# A nanobody against a carboxypeptidase regulatory-like domain

The target is a carboxypeptidase regulatory-like domain-containing protein from a Gemmatimonadota bacterium, and the sequence may represent just one of its domains.

Target sequence: MRRLASGLAVAAIVALSACDSGPRGPGTITAFAAGPSVAGVVLEVQGAGIQSFTARGSSRVYSAAVEGPAATHRVVIITPDPGEMVVDIAVDDLGMEDPAIRVVSAANGANEAIARSNVTVRLER

Starting nanobody: QVQLVESGGGLVQVGGSLRLSCVVSGSIISFDRMGWYRQAPGKRREMVADIDGLGEAEYAGSVKGRFTISRDNAKKTSYLQMNNVKPEDTGVYYCRLPYGDGYWGQGTQVTVSS

The site centers on target strands A100–V103 and T120–E124, bordered by loop residues D98 and R125 and by a short helix carrying R116 and S117. The nanobody's CDR1 hydrogen-bonds to the backbone of V121 and L123, CDR2 lies against A100–R102, and CDR3 reaches T120. Numbering is sequential along each chain and follows no antibody scheme.

All complexes here are computer models, and every binding outcome is a prediction drawn from them, not a measurement. Each mutant is made from and compared with the current lead, initially the starting nanobody.

## L54K

L54K, in CDR2, underperforms in silico and is dropped. Leucine packs against target A100, I101 and R102, whereas lysine keeps only R102 and brings like charges together. Binder D52 also loses its salt bridge to that arginine. Reduced packing and repulsion probably outweigh the new contacts made by CDR1.

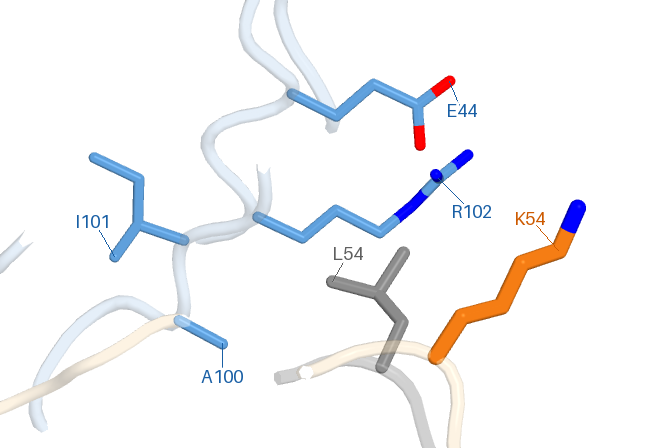
L54K beside target A100, I101 and R102, with the old side chain in gray, the new one in orange and target residues in blue. Each close-up shows one of several predicted models, with close polar atoms joined by dashes; the text follows the consensus of the predictions, so the two can differ.

## I28V and I29V

The CDR1 pair I28V and I29V is computed to be favorable and becomes the current lead. V28 retains the contact with target R122 and adds E124. V29 no longer touches the target's own I29, but still packs on D98 and L123–R125 and keeps its backbone hydrogen bond to L123. Smaller side chains may seat the loop more comfortably, though neither mutation can be credited alone.

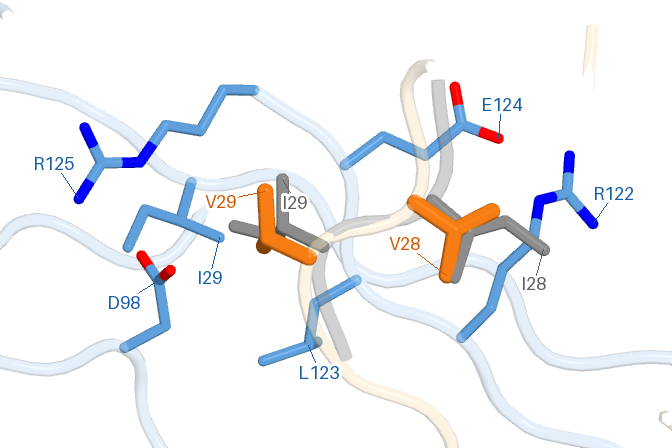
I28V and I29V with target I29, D98 and R122–R125.

## D32L

D32L, also in CDR1, underperforms by a wide margin in silico. In the current lead, aspartate nestles between target I101–V103 and T120–V121, hydrogen-bonding to the V121 backbone through both its main chain and its side chain. With leucine, no reliable binding mode emerges. Despite the hydrophobic neighbors, this spot seems to need a polar group.

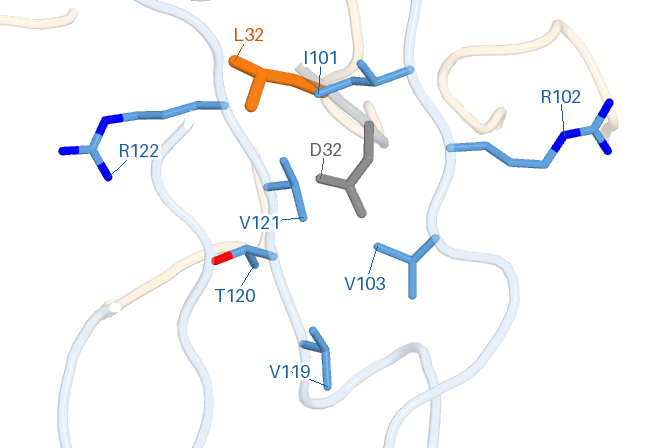
D32L laid onto the earlier design's pose, among target I101–V103 and V119–R122.

## V29K

V29K is computed to be strongly unfavorable. The backbone bond to target L123 survives, but lysine gives up valine's packing and forms no salt bridge with nearby D98 or E124. Binder S30 and Y99 lose contacts too. A compact nonpolar residue appears to support this part of CDR1 better than a long, charged one.

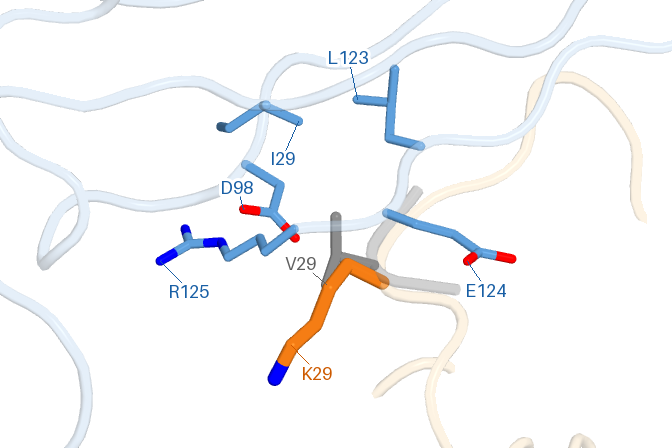
V29K near target D98 and L123–R125.

## D32P

With D32P, the nanobody heavily underperforms in silico, and its placement on the target becomes uncertain. Proline has neither a carboxylate nor a backbone NH, and it constrains the loop, all of which could disrupt aspartate's pairing with target V121.

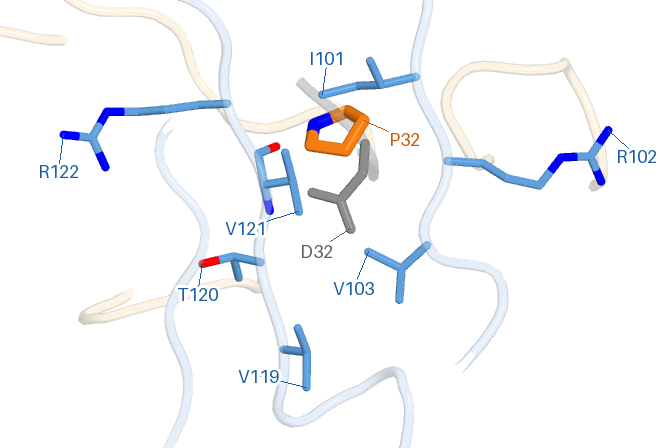
D32P superimposed on the earlier design's pose, with target I101–V103 and V119–R122.

## D32I

D32I is computed to be highly unfavorable, again without a dependable model of the complex. Isoleucine can still hydrogen-bond through its backbone, but its side chain cannot replace aspartate's bond to target V121. As with leucine, hydrophobic bulk seems a poor substitute.

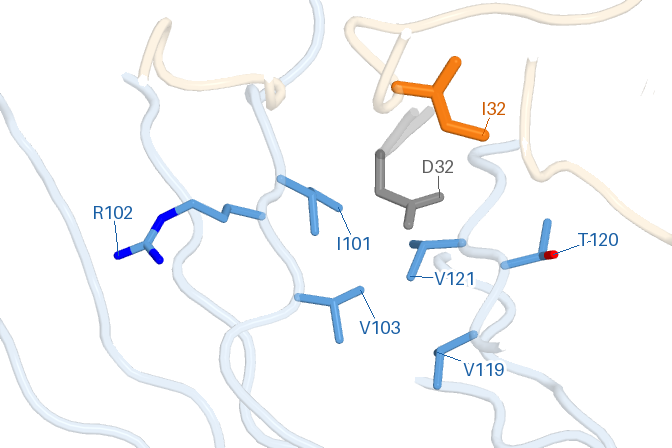
D32I amid target I101–V103 and V119–V121.

## D52W

The CDR2 mutation D52W is computed to be roughly neutral and is not adopted. Tryptophan abandons the salt bridge with target R102 and rests on S117, while binder G53 and L54 lose contact with I101. New interactions may compensate, including a bridge from binder E56 to target R116 and a hydrogen bond from binder R33 to the S117 backbone.

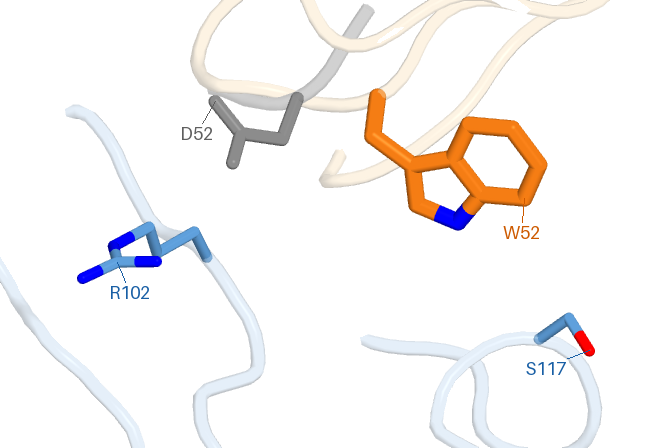
D52W with target R102 and S117.

## Y99N

Y99N, in CDR3, performs on a par with the current lead in silico and is set aside. Tyrosine lies against target T120 and R122, while the smaller asparagine only grazes T120. The ring's packing apparently contributes little in this background.

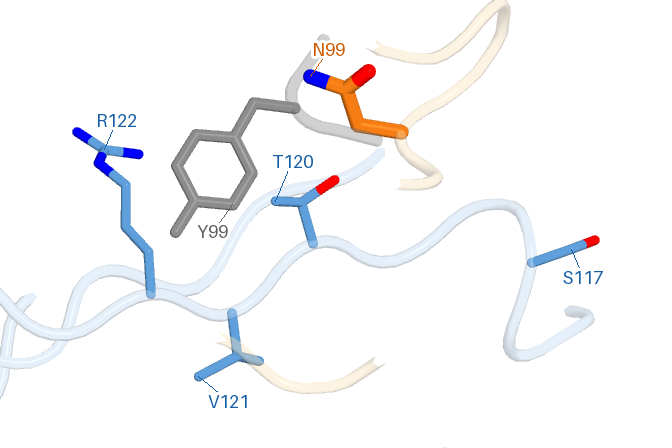
Y99N near target S117 and T120–R122.

## Y99H

For Y99H, the computed outcome is essentially unchanged, so tyrosine stays. Histidine preserves the packing on target T120 and R122 and adds a hydrogen bond to R122. That bond brings no evident benefit, perhaps because it merely replaces one with water.

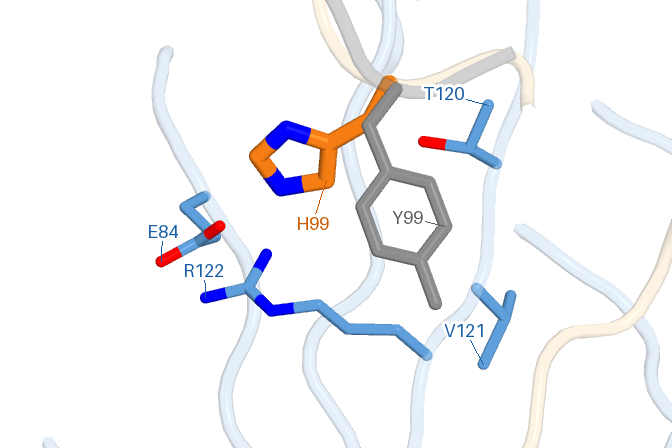
Y99H beside target E84 and T120–R122.

## V28R, D32E and E56G

Together, V28R and D32E in CDR1 and E56G in CDR2 outperform the current lead in silico, and all are carried forward. R28 trades valine's packing on target R122 and E124 for a backbone hydrogen bond with R125. E32 keeps the main-chain bond to V121 but loses the side-chain bond and the contacts with R102 and T120. Position 56 only brushes R102, before and after.

Elsewhere, binder S30 gains a hydrogen bond to target D98, and binder R33 gains one to the R116 backbone. Binder V29 leaves D98 and L123 and picks up R122. The rearrangement of CDR1 may explain the improvement, but the individual contributions cannot be separated here.

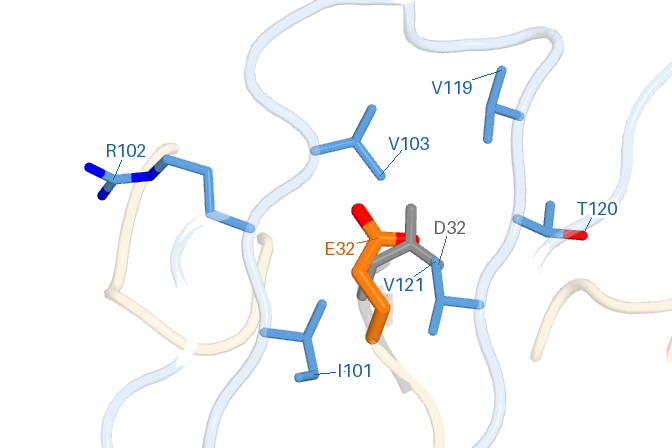
D32E among target I101–V103 and V119–V121.

## S30T, R33Q and E58R

The combination of S30T and R33Q in CDR1 with E58R in CDR2 is computed to be very unfavorable, and it yields no trustworthy pose. In the current lead, S30 bonds to target D98 and L123, R33 bonds to the backbone of R116, S117 and V119, and E58 forms a salt bridge with R116. Threonine adds bulk, glutamine has less reach than arginine, and R58 would face a like charge. Any of these could be responsible.

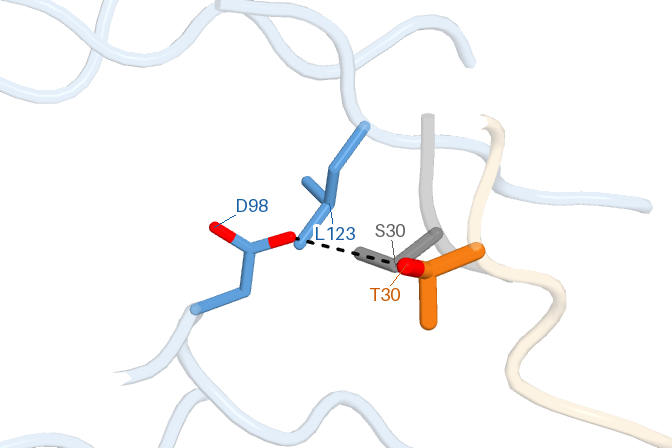
S30T beside target D98 and L123.

## F31N, G53D and G56E

A mutant carrying F31N in CDR1 and G53D and G56E in CDR2 underperforms severely in silico, with no convincing placement on the target. Asparagine removes the ring that packs on target R122, and aspartate may crowd the spot where G53 pairs with the I101 backbone. These are likelier causes than G56E, which restores a peripheral residue present in earlier leads, but none is tested alone.

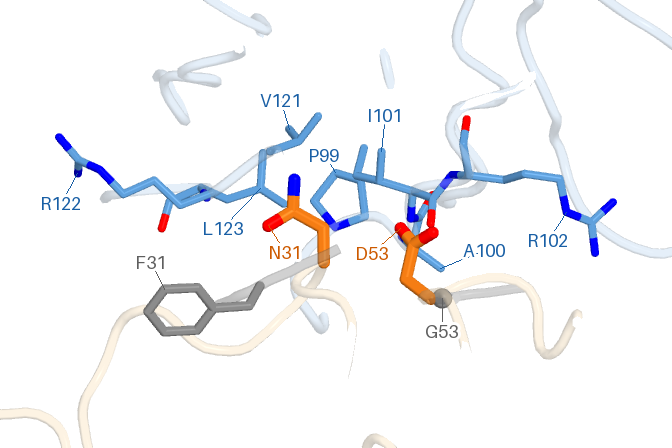
F31N and G53D laid onto the earlier design's pose, with target P99–R102 and V121–L123.

## E32D

E32D is computed to be favorable, and this mutant takes over as the current lead. Aspartate gives up glutamate's contact with target V103 but recovers T120 and the side-chain hydrogen bond to the V121 backbone. Binder S30 also packs on target D98. The shorter side chain seems to put the carboxylate at the right distance, which suggests that the earlier triple mutant improved despite D32E.

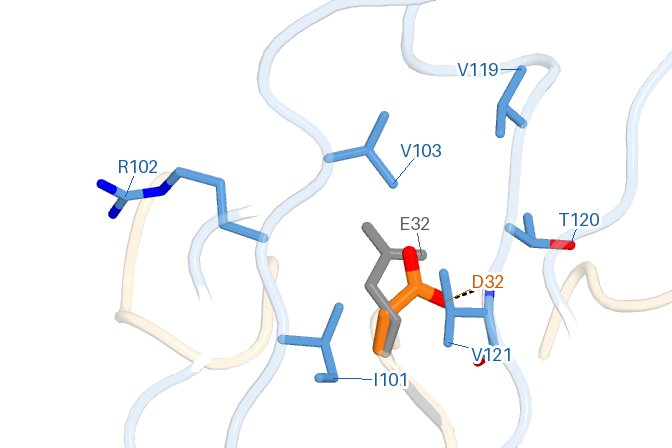
E32D between target I101–V103 and V119–V121.

## D32L and G55H

Pairing D32L with the CDR2 mutation G55H gives a mutant that greatly underperforms in silico. The nanobody shifts, and L32 scarcely reaches target V121, while H55, like glycine, only skims R102. Binder S30 loses target D98, and new bonds from binder R28 to D98 and L123 do not make up the difference. D32L is the probable cause, given its earlier result alone.

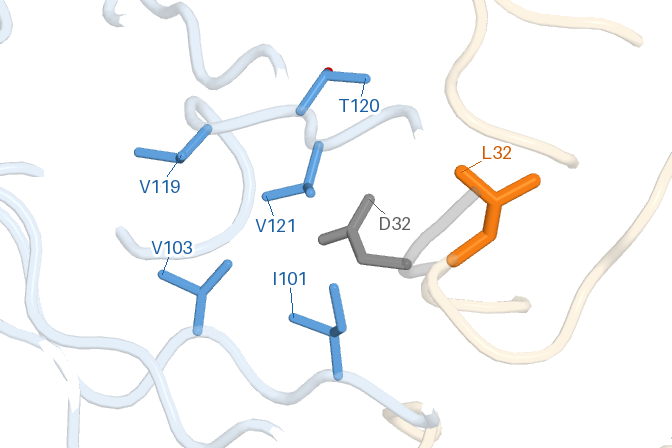
D32L near target I101, V103 and V119–V121.

## D32G and G100N

D32G, combined with G100N in CDR3, is computed to be sharply unfavorable. Glycine retains the main-chain bond to target V121 but none of aspartate's side-chain contacts, and binder R33 loses its bonds to R116 and V119. Position 100 swaps a glancing contact with T120 for one with A34. Backbone pairing alone seems insufficient at position 32, although G100N may share the blame.

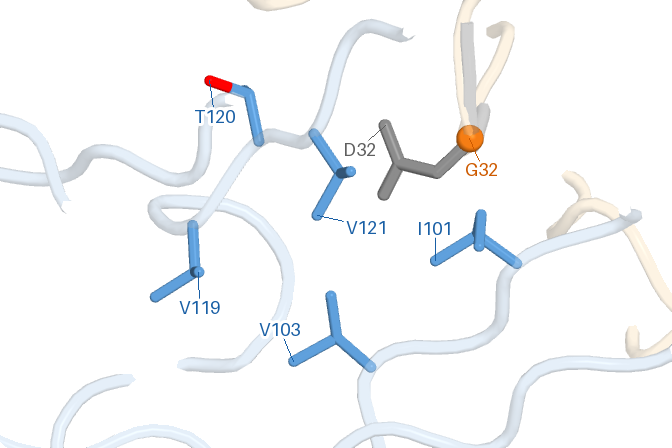
D32G with target I101, V103 and V119–V121.

## R28G

R28G makes little difference in silico, and the current lead is retained. Glycine loses arginine's packing on target R125 but keeps the backbone hydrogen bond, while binder V29 loses contact with E124. Position 28 appears to act mainly through its main chain.

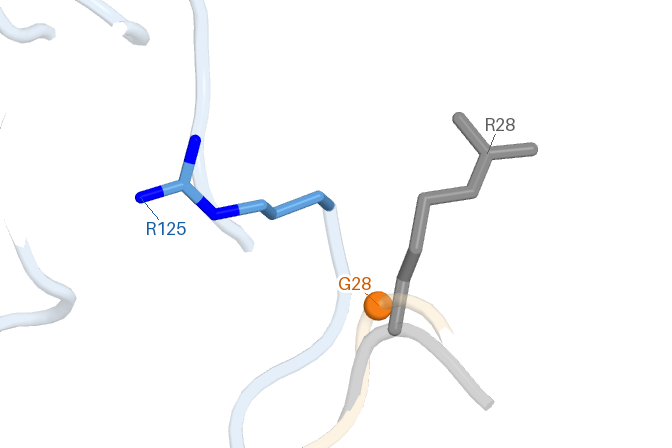
R28G next to target R125.

## The resulting design

The best design overall is the one produced by E32D. It differs from the start by I28R, I29V and E56G, far outperforms it in silico, and has a confidently modeled interface.

Final nanobody: QVQLVESGGGLVQVGGSLRLSCVVSGSRVSFDRMGWYRQAPGKRREMVADIDGLGGAEYAGSVKGRFTISRDNAKKTSYLQMNNVKPEDTGVYYCRLPYGDGYWGQGTQVTVSS

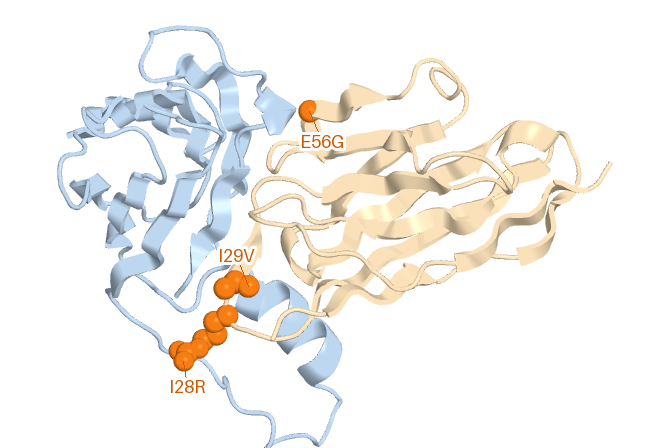
The whole final complex, with the target in pale blue, the nanobody in pale orange and side chains that differ from the start as orange spheres.

## What this target wants from a binder

The predictions favor a CDR1 that hydrogen-bonds along the target backbone at V121, L123 and R125. Binder position 32 is the clearest requirement: aspartate does best, glutamate is tolerated, and every mutant lacking a carboxylate there fares far worse. They also favor a compact nonpolar residue at binder position 29 and leucine at 54, against target A100–R102. Lysine is best avoided at both.

The favored model also uses binder S30 against target D98, F31 against R122, G53 against I101, and R33 and E58 around R116. These residues are worth preserving, although they are changed only in groups. Binder positions 28, 52 and 99 accept quite different side chains, and changing their contacts brings no predicted gain in the single mutants tried.